The surface this nanobody covered on its target, a CBS domain-containing protein from Actinomadura, had two main parts. One was a largely hydrophobic patch formed by strands and the N-terminal loop. The other was a helical region leading into a loop with backbone groups available for hydrogen bonds. Every structure and binding outcome described here came from computation, and none from experiment.

Target sequence: MAGSGFLVGPDGVRVEPVELQPVDVAYARRRHRDAKPGDVFFLVTRHGRLLGYCRDIEEVAELVDLRLLHGPDDAAESGGAAG

Starting nanobody: QLQLQESGPGLVKPSETLSLTCTVSGGSVSSRYYFWGWIRQPPGKGLEWIGDIFNGVSTNYNPSLENRVTISVDTSKNQFSLKLSSVTAADTAVYYCARSKITPERFLYIDVRGQGTLVTVSS

Here is the predicted structure of the unmutated complex.
Amino acid sequence: MAGSGFLVGPDGVRVEPVELQPVDVAYARRRHRDAKPGDVFFLVTRHGRLLGYCRDIEEVAELVDLRLLHGPDDAAESGGAAG
Amino acid sequence: QLQLQESGPGLVKPSETLSLTCTVSGGSVSSRYYFWGWIRQPPGKGLEWIGDIFNGVSTNYNPSLENRVTISVDTSKNQFSLKLSSVTAADTAVYYCARSKITPERFLYIDVRGQGTLVTVSS
């Protein structure tokens, strides 16, 4: 069963779910004024630098090319979980 | 109301290639933001993820199936397919095609699954 925690792409891109901490909320509120601690967002970074907090994959697509994203470096178990 | 339907031979000989096709209706296999994949359930066992393809190009495969798996998309027929090479009796299972969605809360999960098709590997 795959339960991967994040996606990676070229140029050091990472897309990972994060539960917002108080420190994250101000950044998430730049686009999502109703964001609050405990909400879960995609955190998108490139070489460790913040590109954005995204509520869904469509917002991630605005920041990075989804066609270039893939599972983590050892190709383990990202992808569809057994139902 | 997207629907998925598996098709392909129900009987495959050992050492040959298992080949299945999933026909997508009520939606497009080219839709962005979805993974199109395959899972299977051997008799008396749990479900096993085989692999998927994201945005038509990015494949992810179960490491235990190694290099025996190929998943591909045919946008002109609105289909995606599974090839599993060098099969043995251990590959006998009910095979399901599935569409998976990605969200931050659940990450990757199946939101539509086909009815399943039994494939028996036997002489």

Numbering ran sequentially along each chain and followed no antibody scheme. The binder's CDR3 lay on the hydrophobic patch, while CDR1 and CDR2 met the helical region and its loop. Each candidate was made from, and compared with, the template, meaning the best design up to that point.

## Candidate 1: F107Y

F107Y added a hydroxyl to a CDR3 ring that rested against target S4, G5, F6, L7, P17 and F42. The modelled interface deteriorated. No reliable pose emerged, though a hydroxyl may have been costly to bury among mostly nonpolar neighbours.

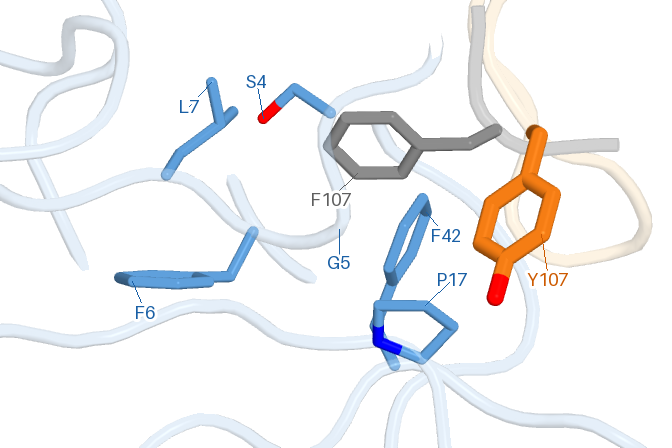
F107Y laid onto the template's pose, with the old side chain in gray, the new one in orange, and target residues including F6, L7, P17 and F42 in blue. In every panel, a dashed line is a polar contact in that particular model; the text follows the consensus of the predictions, so the two can differ.

## Candidate 2: P104V and L108K

In CDR3, P104V replaced a proline lying on target V40, F41, F42 and R55, and L108K replaced a leucine that grazed target G79. The pair was predicted to impair binding. The binder could not be placed with confidence, and either the loss of proline's rigidity or the new charge could have been responsible.

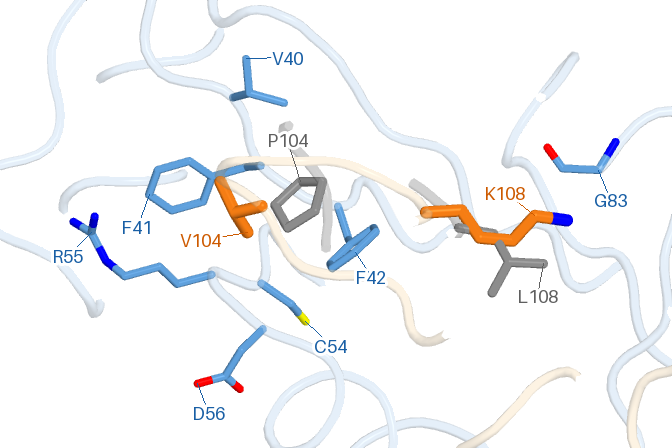
P104V and L108K, with target V40, F41, F42 and R55.

## Candidate 3: F107I

F107I put a branched aliphatic side chain where the CDR3 ring met the target's N-terminal segment, P17 and F42. This edit was computed to be unfavorable. Its pose was uncertain, but isoleucine probably could not cover the patch as a broad, flat ring did.

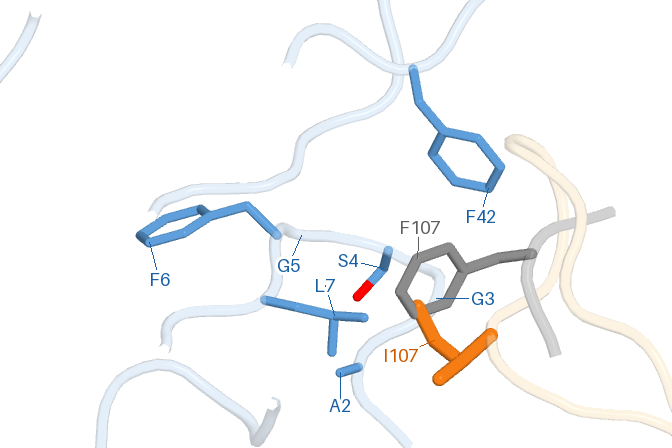
F107I, with target G5, F6, L7 and F42.

## Candidate 4: N60Y

N60Y replaced a CDR2 asparagine that hydrogen-bonded to the backbone of target G71. Predicted binding was about the same, and the template kept N60. In a shifted pose, the tyrosine leaned on target M1 and H70 and bonded to the backbone of target L69, apparently an even trade.

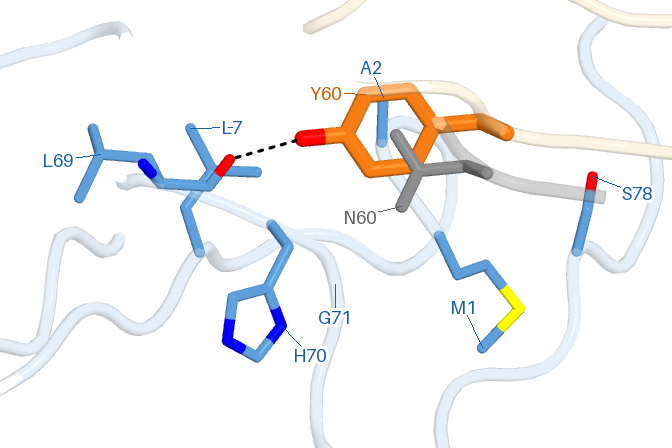
N60Y, with target M1, L69, H70 and G71.

## Candidate 5: R32I and N55A

R32I changed a CDR1 arginine with no lasting target contact, and N55A trimmed a CDR2 asparagine that brushed target L66 and R67. The modelled interface improved greatly, and this candidate became the template.

The pose shifted, with both new residues against target L66 and binder A55 also against target R67. Binder F35 and L108 gained contact with target A2. Nonpolar side chains probably suited the leucine on this helix better than charged or polar ones, although this candidate alone could not divide the credit.

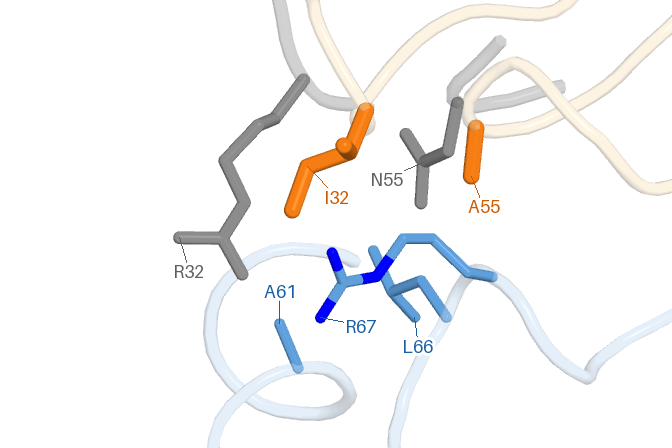
R32I and N55A, with target A61, L66 and R67.

## Candidate 6: P104V and E105I

P104V again removed the CDR3 proline from target V40, F41, F42 and R55, while E105I replaced a glutamate that skimmed target V40. The modelled interaction got much weaker, and no dependable pose was found. The edit shared with candidate 2 suggested that proline helped shape the loop, but it was never tested alone.

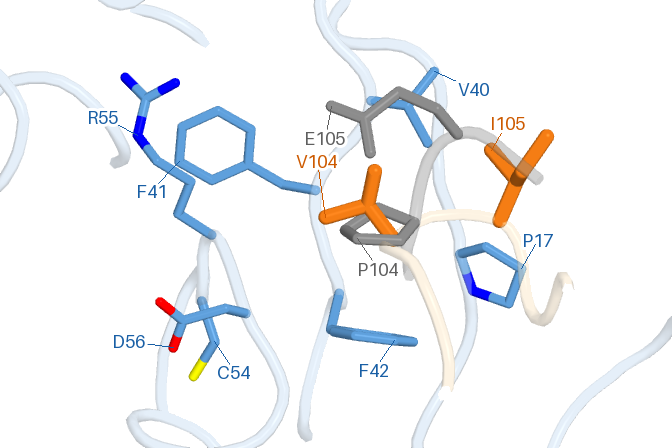
P104V and E105I, with target V40, F41, F42 and R55.

## Candidate 7: G56L

G56L gave a side chain to a CDR2 glycine that had no consistent target contact. It was predicted to impair binding severely. With no trustworthy pose, contacts offered no explanation. The loop may have needed a backbone shape that glycine adopts more easily than leucine.

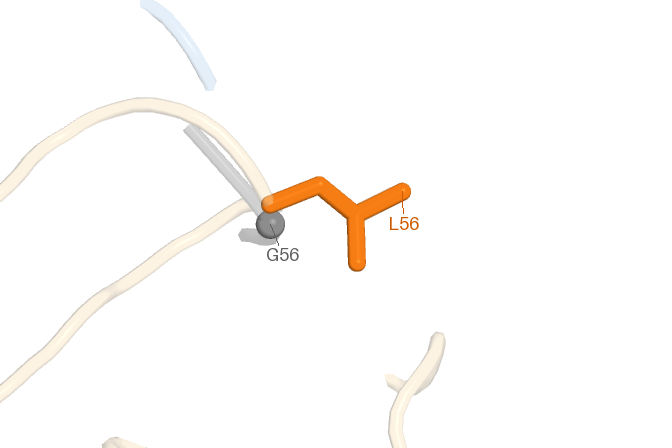
G56L laid onto the template's pose, with no target residue near enough to draw.

## Candidate 8: L108M

L108M exchanged a CDR3 leucine, now resting on target A2, for the more flexible methionine. The modelled interface deteriorated sharply. The binder's placement was unresolved, leaving the large effect of this conservative edit unexplained.

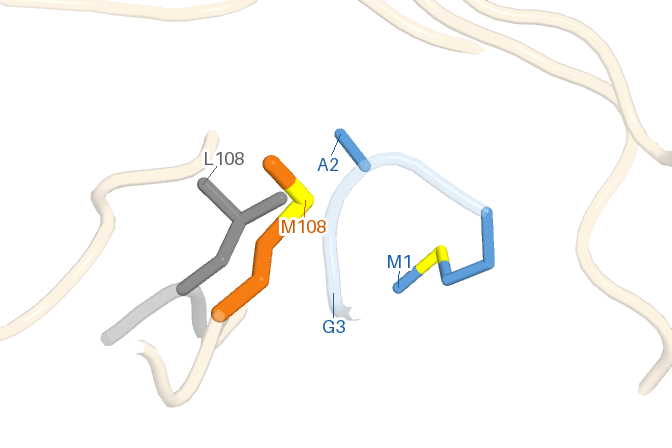
L108M laid onto the template's pose, with target M1, A2 and G3.

## Candidate 9: F107W

F107W enlarged the CDR3 ring that now sat against target G3, G5, F6, L7, P17 and F42. The edit was predicted to improve binding and joined R32I and N55A in the template.

Tryptophan touched the same target residues, so the gain probably came from covering them more fully. Read beside the tyrosine and isoleucine results, this suggested that the patch favored a broad aromatic face without a hydroxyl at its tip.

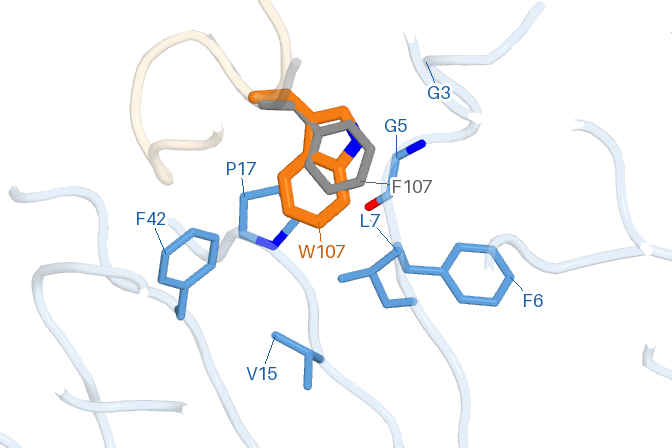
F107W, with target G3, G5, F6, L7, V15, P17 and F42.

## Candidate 10: F54M and I102L

F54M replaced a CDR2 ring on target I57 and L66, and I102L reshaped a CDR3 side chain on target F42 and I57. Together they were computed to be highly unfavorable. Methionine only grazed target L7, L66 and L69, while leucine kept target F42. Both positions had let go of target I57, a plausible cause.

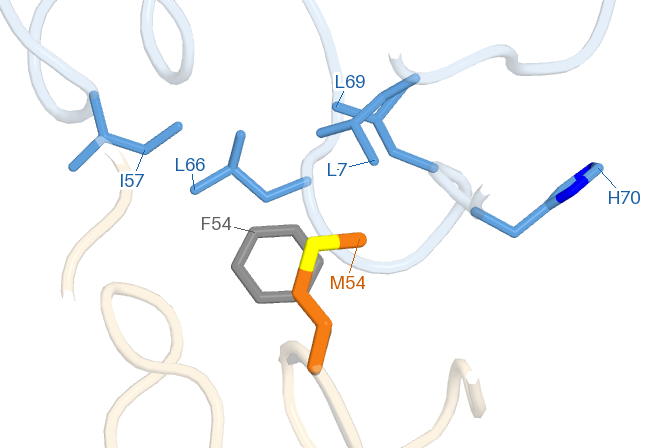
F54M, with target L7, I57, L66 and L69.

## Candidate 11: I102F and W107F

I102F put a ring where the CDR3 isoleucine met target F42 and I57, and W107F took the tryptophan off the patch around target F6 and P17. The modelled interaction became far weaker, with no reliable pose. Undoing the tryptophan gain presumably contributed, and crowding at binder position 102 may have added to the loss.

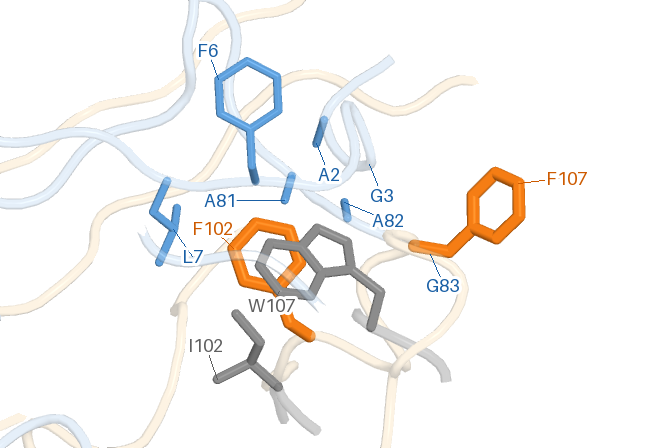
I102F and W107F laid onto the template's pose, with target A2, G3, F6 and L7.

## Candidate 12: A55N

A55N restored the original CDR2 asparagine where alanine lay against target L66 and R67. The reversal was predicted to impair binding greatly.

The asparagine hydrogen-bonded to the backbone of target L66, R67 and L69, but the pose shifted. Despite some new contacts elsewhere, binder F54 left target L66, binder V57 left target R67, and binder S58 moved its backbone bond from target L69 to G71. The added hydrogen bonds apparently could not repay the disturbed packing. This single edit showed that alanine mattered in the template, though it left the contribution of R32I open.

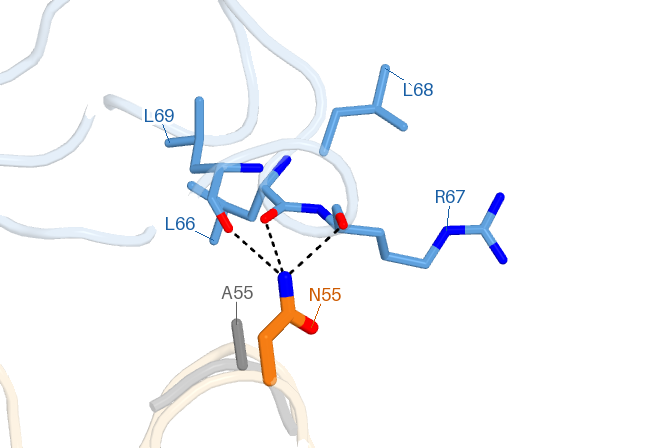
A55N, with the old binder laid onto the new pose beside target L66, R67, L68 and L69.

## Candidate 13: F54L

F54L swapped the CDR2 ring on target I57 and L66 for leucine. The modelled interface held roughly level, so the template retained F54. Leucine made only light contact with target L66 and L69, but binder F35 gained target L7 and binder W107 gained target E16, which perhaps compensated.

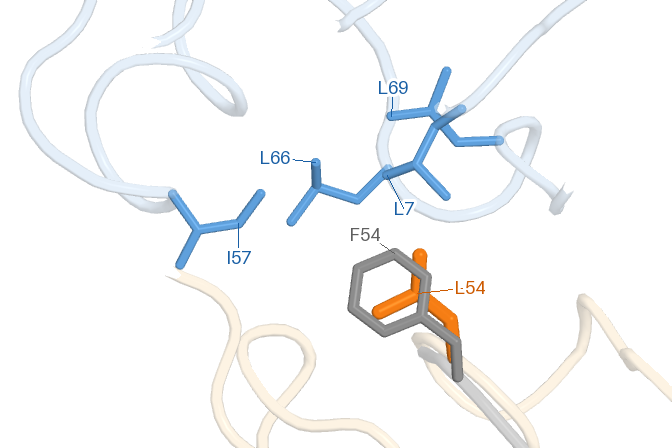
F54L, with target L7, I57, L66 and L69.

## Candidate 14: F54H and W107F

F54H made the CDR2 ring on target I57 and L66 more polar, while W107F shrank the CDR3 ring on the hydrophobic patch. A large deterioration of the modelled interface followed. As the pose shifted, histidine kept only target L66, binder F107 lacked tryptophan's contacts with target G3 and F42, and binder A55 lost target L66. Thinner packing on both parts of the site was the likely cause.

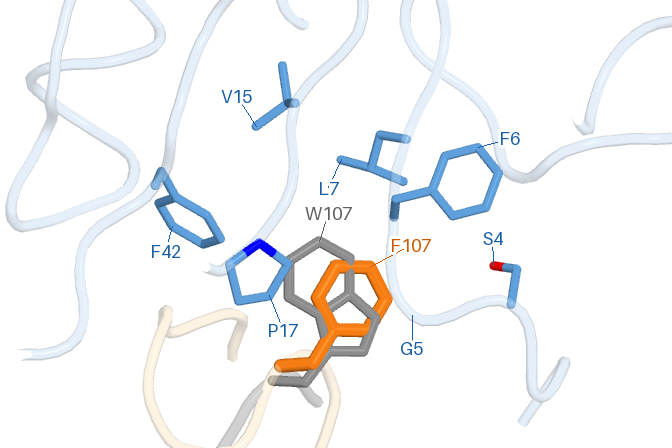
W107F, with target G5, F6, L7, P17 and F42.

## Candidate 15: F35N and F54M

F35N replaced a CDR1 ring that brushed target L7, and F54M removed the CDR2 ring from target I57 and L66. The combination was computed to be strongly unfavorable.

In a shifted pose, asparagine found no steady partner and methionine moved to target L7 and L69. Binder I102 lost target I57, and binder W49 lost target M1. New contacts, including a salt bridge from binder K101 to target E58, seemingly could not replace that hydrophobic packing.

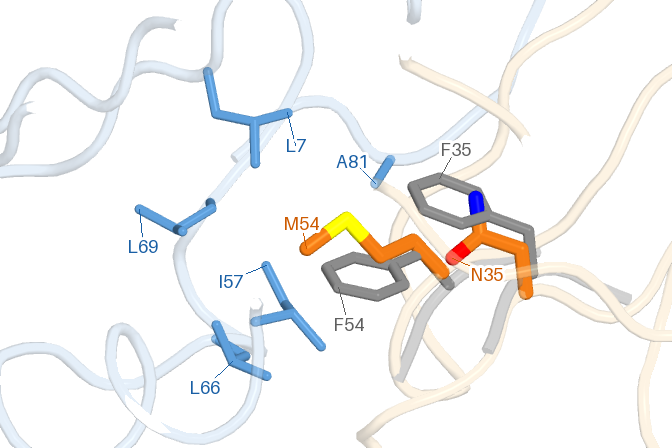
F35N and F54M, with target L7, I57, L66 and L69.

## Candidate 16: L108R

L108R placed a charge where the CDR3 leucine lightly touched target A2. The modelled interaction got weaker. Arginine reached target G79 and bonded to its backbone, while the pose shifted and binder F54 gained target L7. These added contacts did not explain the decline.

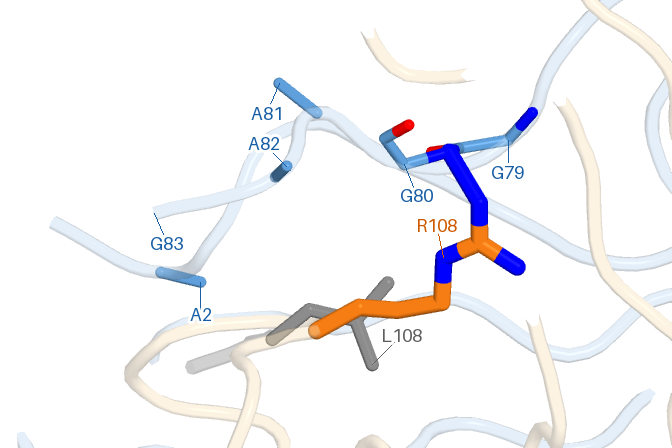
L108R, with target A2, G79 and G80.

## Candidate 17: I32F

I32F enlarged the CDR1 side chain that leaned on target L66. It was predicted to impair binding substantially. The pose changed, and the new ring landed on target G5, F6, L7 and P17, the patch that binder W107 occupied in the template. Binder W49 also lost target M1. The extra aromatic may have encouraged a competing, poorer orientation.

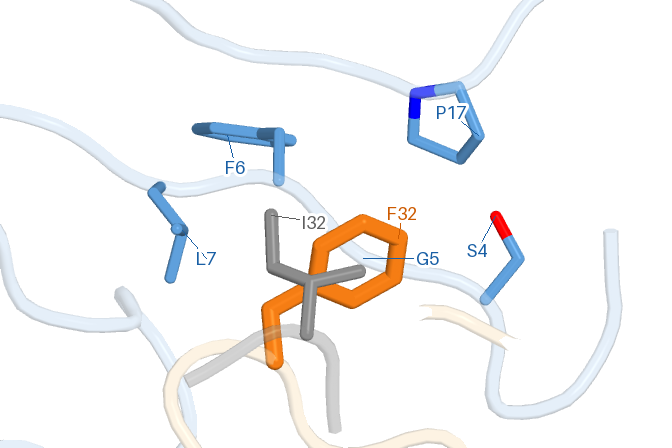
I32F, with the old binder laid onto the new pose beside target G5, F6, L7 and P17.

## Candidate 18: E105Y

E105Y replaced the CDR3 glutamate that just reached target V40. The edit was computed to be unfavorable. Tyrosine settled against target V40, but binder A55 lost target L66, so a local gain may have come at the expense of the fit on the helix.

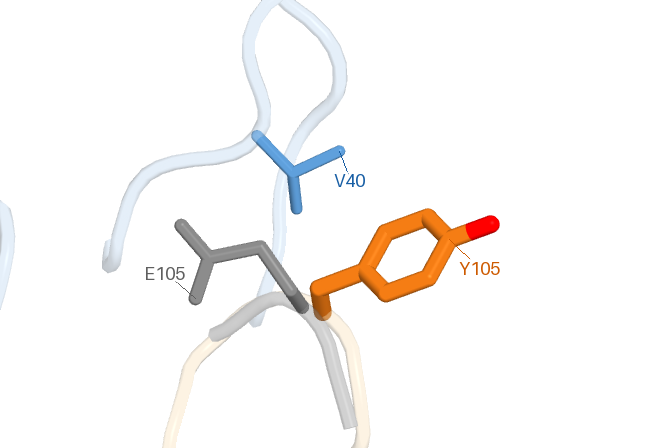
E105Y, with target V40.

## Candidate 19: F54V and Y109D

F54V shortened the CDR2 side chain on target I57 and L66, and Y109D put a charge at a CDR3 position with no regular target contact. The modelled interface deteriorated markedly, and the pose was uncertain. Valine may have been too short, or aspartate may have unsettled CDR3, but the two effects could not be separated.

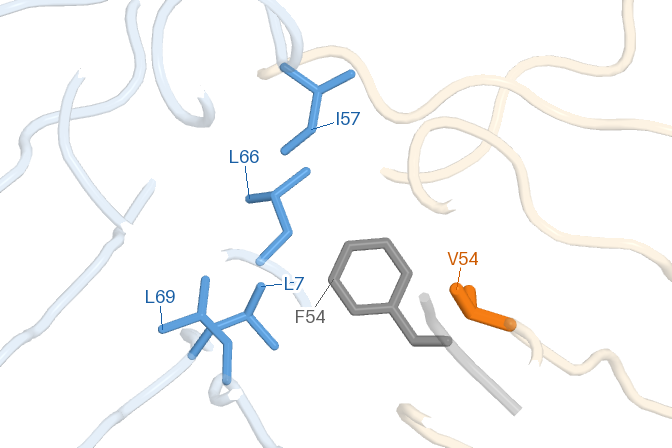
F54V, with target L7, I57, L66 and L69.

## The final design

The best design was candidate 9, carrying R32I, N55A and F107W. Its modelled interface was greatly improved over the start, and was predicted with moderate confidence.

Final sequence: QLQLQESGPGLVKPSETLSLTCTVSGGSVSSIYYFWGWIRQPPGKGLEWIGDIFAGVSTNYNPSLENRVTISVDTSKNQFSLKLSSVTAADTAVYYCARSKITPERWLYIDVRGQGTLVTVSS

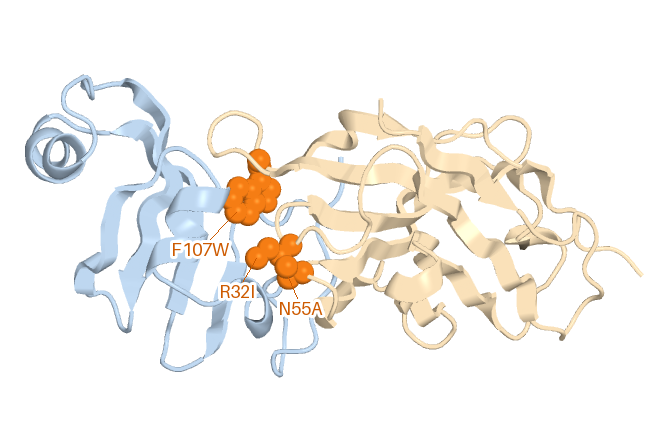
The whole final complex, with the target in pale blue, the binder in pale orange, and the side chains from R32I, N55A and F107W as orange spheres.

## What this target wanted from a binder

On the hydrophobic patch, the predictions favored a broad aromatic at binder position 107, with tryptophan the best of those tried against target F6, L7, P17 and F42. Beside it, binder I102 bridged target F42 and I57, and binder P104 covered target V40 through F42 and R55. Both looked worth keeping, although they were only changed in paired edits.

Around target L66, the predictions favored nonpolar side chains of fitting size: isoleucine over phenylalanine at binder position 32, a small alanine at 55, and phenylalanine or leucine at 54. Binder Y33, V57 and framework W49 supplied further packing, and binder S58 and N60 bonded to the backbone of target L69 and G71. Of these supporting positions only 60 was varied, and it tolerated tyrosine.

The predictions disfavored tyrosine or isoleucine at binder position 107, asparagine at 55 and tyrosine at 105. They also disfavored the replacements tried for binder G56 and L108, even though those residues made little or no target contact. Overall, they favored keeping both hydrophobic areas well packed over adding hydrogen bonds or salt bridges in a shifted pose.